# Tuning a minibinder against a histidine kinase

The starting design is a 75-residue minibinder with three helices, set against a histidine kinase from Rhodospirillales, or possibly one domain of it. Its third helix makes most of the contacts, the other two touch the target on its flanks, and a loop after the first helix pairs with the target's backbone.

Target sequence: MFKCSHAQNTDWKTTLDDCLHNLEKNSSANLGFLYITEPIAPFLSSILETLKADTGIEKWVGSVGMGICAIGNDEGKEYFDVPAIAILTAYLPPDSFEIMETIDEIVDEHVDEPIDENDLSQVPPIILIHADCGNEQVLEIMNDIAIGTEGYLLGALTLSEAPKHHAAGCVTGGGVSGLILNSEVNVVTALTQGCQPIGISHQITECSENFIIGLDGRNAVEVFQEDIGDILSRDLDKTAGFVHVALPVLGSDTGDYVVRNLLGVDPEEGVFAIAAPVEPGDQLMFVNRDSNTAQKDLAEMVLKLQKRAENSIKGGIYISCIARGPNMFGEVNAEIQIIKNILGNIPLIGLYANGEISNNRLYSYTGVLTLFT

Starting binder: MSEFPGFERFKELRKSKSFKFIHFEDKSEEFKKALEELEEELEKFLEKSGGKPSSKAFSLYFDALWLKFIAKLLR

All structures and effects here are computed predictions, and real binding may differ.

Each variant is compared with the reference, the best design so far. Mutations always refer to the binder.

## R9L/S16K

Binder Arg9, in the first helix, rests against target Phe211, while Ser16 in the following loop grazes target Asp266. Is predicted binding stronger or weaker with R9L/S16K?

Stronger, and this variant becomes the reference. Leu9 keeps the contact with target Phe211, and Lys16 forms a salt bridge with target Glu269. Leucine plausibly suits the aromatic ring and lysine the acidic loop, but their contributions cannot be separated.

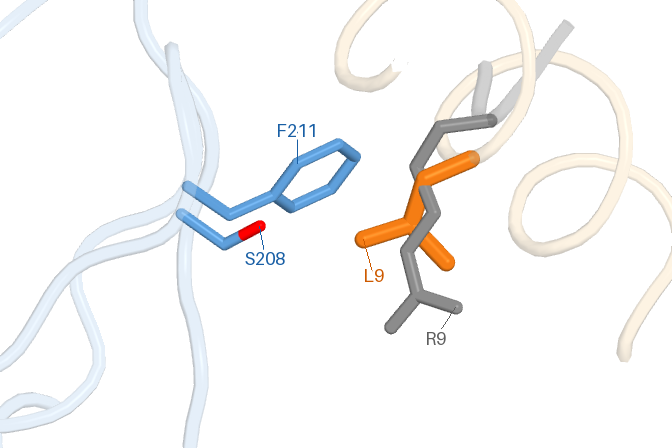
R9L beside target Ser208 and Phe211, with the old side chain gray, the new one orange and target residues blue. Here and below, any dashes link polar atoms that lie close in one sampled model; some don't hold up in repeat predictions, and the text doesn't count them.

## K20I

The backbone of binder loop residue Lys20 hydrogen-bonds to that of target Val265. Which is predicted to bind more strongly, K20I or the reference?

The reference. Ile20 keeps that bond, but a neighboring one between binder Ile22 and target Leu263 disappears, while binder Lys16 gains a salt bridge to target Asp266. A branched, uncharged side chain may be less suited to this loop and its acidic surroundings.

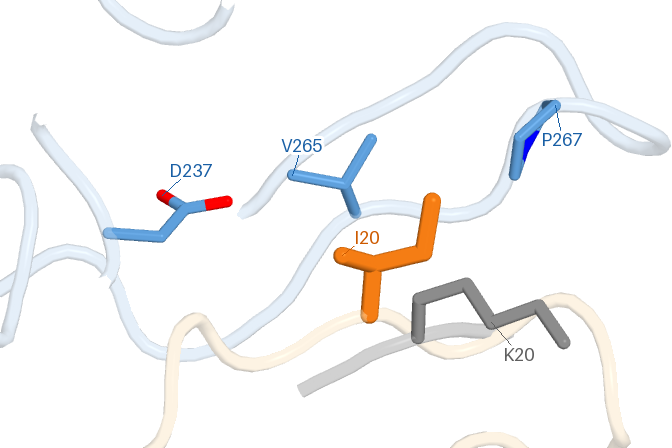
K20I with target Asp237, Val265 and Pro267.

## F45H/S49N/A64Y

Binder Phe45, in the second helix, lies against target Gly134 and Glu136, and loop residue Ser49 brushes that same glutamate. In the third helix, Ala64 sits against target Cys133 and Asn354. Does F45H/S49N/A64Y leave modelled binding better or worse?

Far worse, and the binder cannot be placed reliably. Tyrosine may be too large for alanine's space, or the phenylalanine may be missed, but there are no dependable contacts to check.

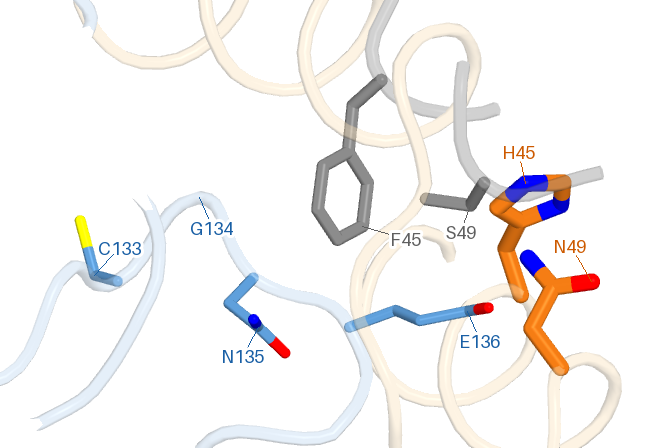
F45H and S49N, laid onto the reference pose, with target Cys133, Gly134, Asn135 and Glu136.

## F45S/K56F

Binder Phe45 covers target Gly134 and Glu136, whereas third-helix Lys56 only just reaches target Leu139. Should we expect F45S/K56F to keep, gain or lose binding?

It is predicted to lose a great deal, again with no trustworthy placement. Both variants replacing Phe45 fare this way, suggesting that its ring matters, although neither changes it alone.

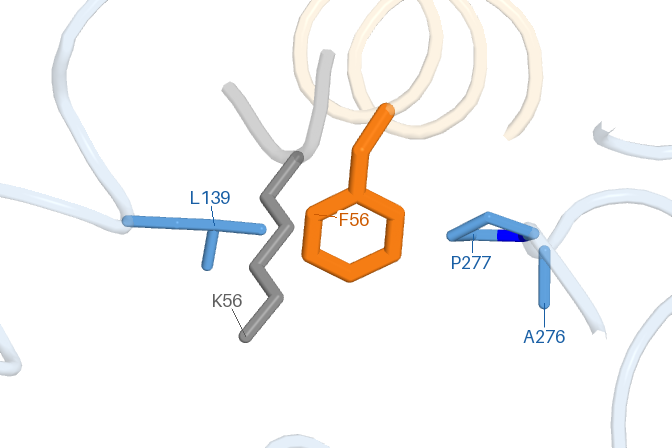
K56F with target Leu139, Ala276 and Pro277.

## P5E/F19D

Binder Pro5, in the first helix, touches target Glu209, and loop residue Phe19 lies across target Gly264, Val265 and Asp266. Does P5E/F19D make for stronger or weaker binding?

Much weaker, in the prediction. Glu5 puts negative charge beside target Glu209, and Asp19 finds no stable contact. The binder shifts, losing its loop's hydrogen bonds to target Val265 and Asp266. Repulsion and lost aromatic packing could both contribute.

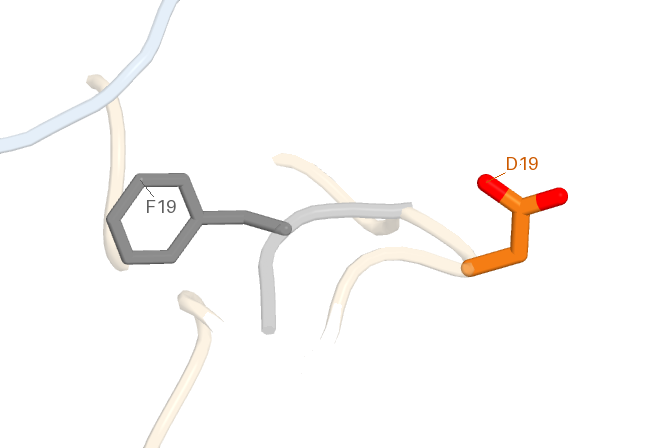
F19D, with the reference binder laid onto the variant's pose.

## S49T/S55G/L67F

Binder Ser49 lightly touches target Glu136, and third-helix Ser55 skims target Glu209 and Pro277. Farther along, Leu67 nestles among target Cys321, Ile322, Asn354 and Tyr365. Which ranks higher for binding, S49T/S55G/L67F or the reference?

The prediction favors the reference by a wide margin. Thr49 leans more on target Glu136, Gly55 remains marginal, and Phe67 additionally reaches target Ala323 and Ser364. Yet binder Ile22, His23 and Phe45 lose contacts. The larger ring may disturb the seating, or glycine may loosen the helix.

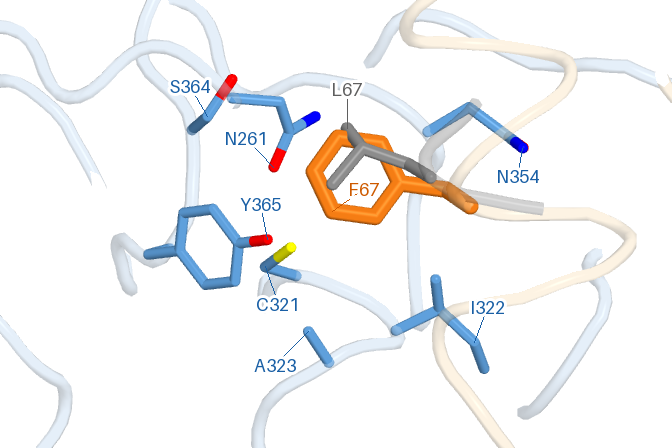
L67F among target Cys321, Ile322, Ala323, Asn354, Ser364 and Tyr365.

## S18N/S49H/K68H

Binder loop residue Ser18 hydrogen-bonds to target Asp266, Ser49 grazes target Glu136, and third-helix Lys68 lies on target Met66 and Leu159. Is binding better or worse with S18N/S49H/K68H?

It is computed to be worse. Asn18 bonds to target Glu268 instead, His49 bonds to the backbone of target Gly134, and His68 keeps lysine's partners. The contacts give no clear explanation, though the switched bond or reduced positive charge might matter.

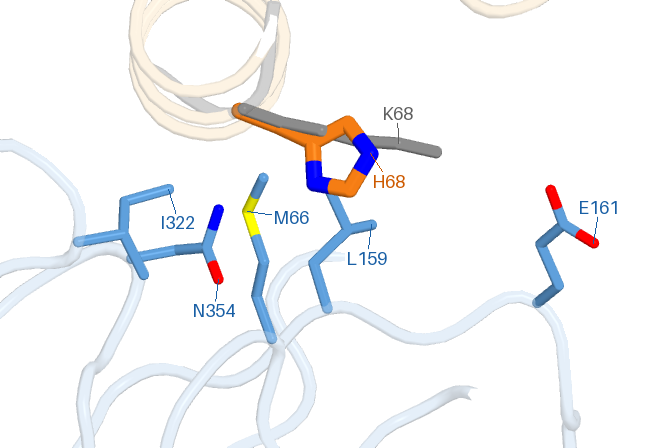
K68H with target Met66, Leu159, Glu161, Ile322 and Asn354.

## A64R/I70V

In the binder's third helix, Ala64 fits against target Cys133 and Asn354, while Ile70 has only glancing contact with target Asn261 and Tyr365. Is A64R/I70V expected to keep, gain or lose binding?

It is expected to lose binding. Arg64 adds hydrogen bonds to target Asn354 and Ser364 but approaches the target's positively charged Arg260. Binder Leu60 also loses its hold on target Cys133, Val138 and Leu362. Together with the tyrosine variant, this suggests that position 64 is best kept small.

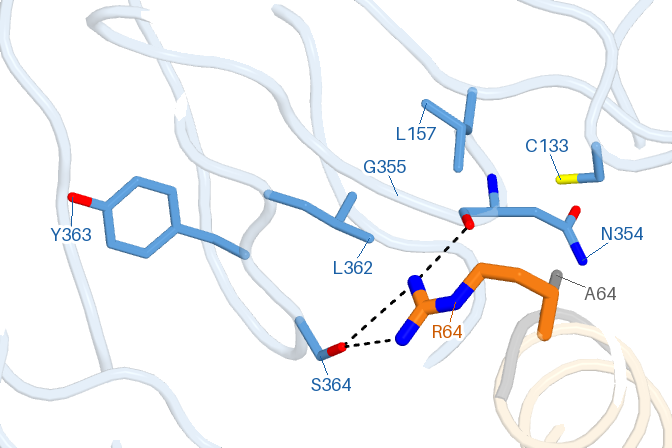
A64R with target Cys133, Leu157, Asn354, Leu362 and Ser364.

## F21V

Binder loop residue Phe21 makes only faint contact with target Leu263 and Gly264. Is F21V a stronger or weaker binder?

Weaker, as modelled. Val21 touches the same residues just as lightly. Binder Lys68 gains a salt bridge to target Glu161, but binder Ile22 loses its backbone bond and Leu65 leaves target Leu159. Phenylalanine may support the loop's shape; its direct contacts do not explain the result.

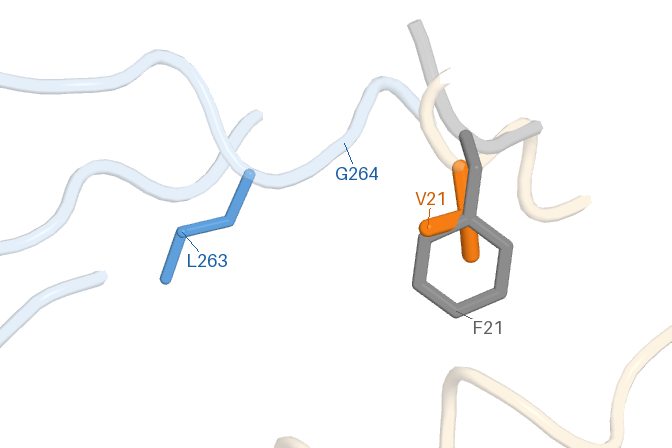
F21V beside target Leu263 and Gly264.

## R75F

The binder's terminal Arg75 rests on target Phe80 and Pro326 and forms a salt bridge with target Asp81. Which should bind more tightly, R75F or the reference?

The reference is predicted to be far stronger. Phe75 gives up those partners for target Asn327, and binder Leu65 loses contact with target Leu159. The charge pair probably anchors this end of the binder.

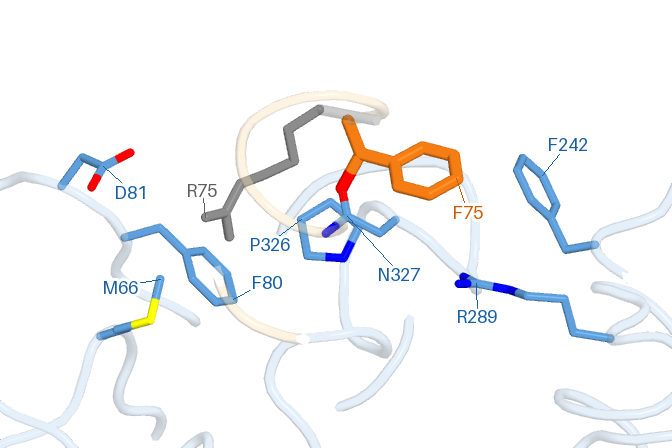
R75F with target Phe80, Asp81, Pro326 and Asn327.

## S59F

Binder Ser59, in the third helix, touches target Pro277. Does S59F change binding for better or worse?

For the better, by prediction, making this the new reference. Phe59 spreads across target Glu209, Asn210, Ala275, Ala276 and Pro277, probably covering surface that serine leaves open. Binder Ser55 gains a hydrogen bond to target Glu209, and binder Lys68 pairs with target Glu161. Binder Ile22 loses its backbone bond here too, so that loss need not be decisive.

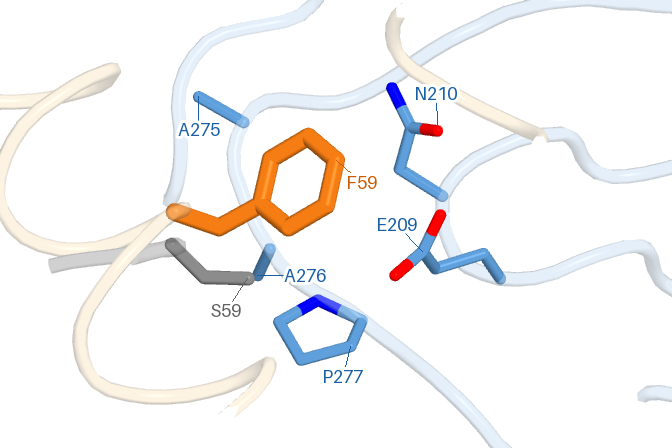
S59F with target Glu209, Asn210, Ala275, Ala276 and Pro277.

## H23N/L46I/A57N

Binder loop residue His23 leans on target Phe242, second-helix Leu46 has no consistent target contact, and third-helix Ala57 skims target Glu136 and Leu139. Would H23N/L46I/A57N keep, gain or lose binding?

A gain is predicted, and all three mutations join the reference. Asn23 hydrogen-bonds to the target backbone at Gly241, Phe242 and Val243. Asn57 does likewise at target Glu136, Val138 and Leu139, and also bonds to target Glu140. Ile46 still lacks a partner, and binder Ile22 recovers its backbone bond. Asparagine's amide both donates and accepts hydrogen bonds, which likely suits exposed backbone, though no mutation is tested alone.

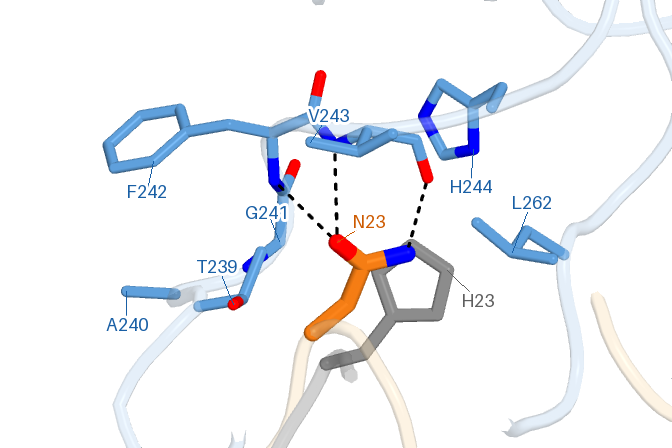
H23N with target Ala240, Gly241, Phe242 and Val243.

## K16Y/F21E/S55E

Binder Lys16 pairs with target Glu269, Phe21 brushes target Leu263 and Gly264, and Ser55 hydrogen-bonds to target Glu209. Stronger or weaker: which describes binding with K16Y/F21E/S55E?

The prediction is weaker. Tyr16 loses the salt bridge, Glu21 remains peripheral, and Glu55 touches target Pro277 but brings like charge near target Glu209. A more negative binder probably suits these acidic patches poorly.

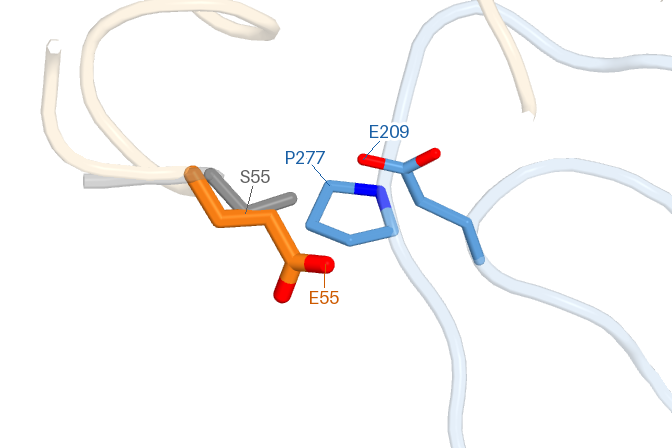
S55E beside target Glu209 and Pro277.

## F7D

Binder Phe7, in the first helix, only grazes target Glu209 and Asn210. Which binds more strongly, F7D or the reference?

The reference, as computed. Asp7 has no lasting target contact, and binder Pro5 and Phe59 both lose touch with target Glu209, despite some new contacts elsewhere. Aspartate may be repelled by that glutamate, or the ring may help hold the binder's own fold.

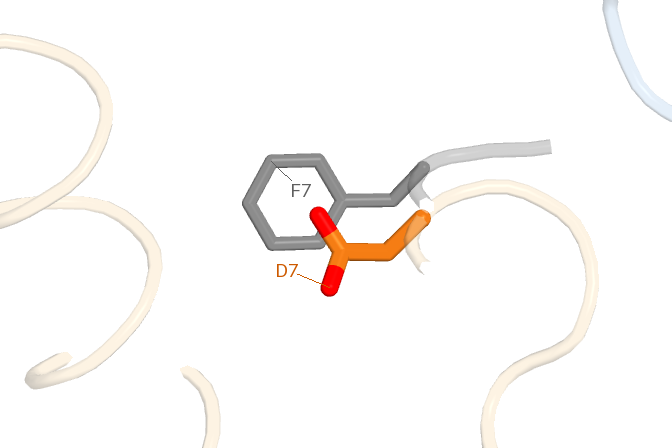
F7D on the binder.

## R9L/S16K/H23N/L46I/A57N/S59F

The best design overall carries these six mutations and is predicted to bind far better than the start.

Final binder: MSEFPGFELFKELRKKKSFKFINFEDKSEEFKKALEELEEELEKFIEKSGGKPSSKNFFLYFDALWLKFIAKLLR

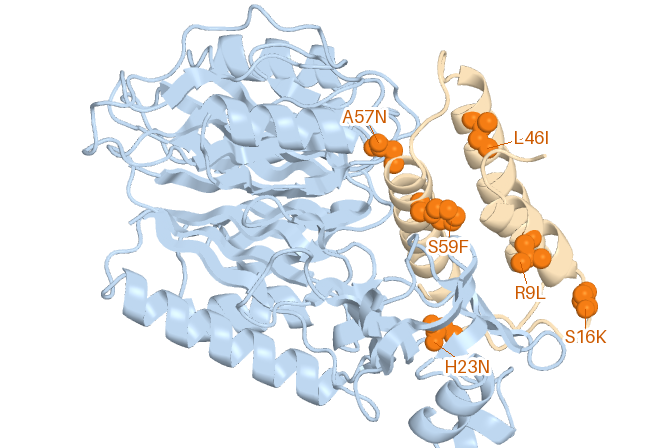
The final complex, with the target pale blue, the binder pale orange and side chains that differ from the start as orange spheres.

## What this target wants

The predictions favor a third helix with closely fitted hydrophobic side chains: binder Phe59 over target Ala275 to Pro277, leucines at 60 and 67, and a small residue at 64. Binder Asp63 supplies hydrogen bonds to target Asn261 and Ser364. On the flanks, binder Leu9, Phe19 and Phe45 provide packing, and even the lightly engaged Phe7 and Phe21 appear worth keeping.

Around that core, the favored design offers Asn23 and Asn57 to exposed target backbone, pairs its loop with target Leu263 and Val265, and sets Lys16 and Arg75 opposite target Glu269 and Asp81. The predictions argue against acidic residues near target Glu209, extra bulk at binder positions 64 and 67, and removing the terminal salt bridge. Advice drawn from grouped mutations is less certain, and the firmest support is for binder Phe7, Lys20, Phe21, Phe59 and Arg75, each tested through a single change.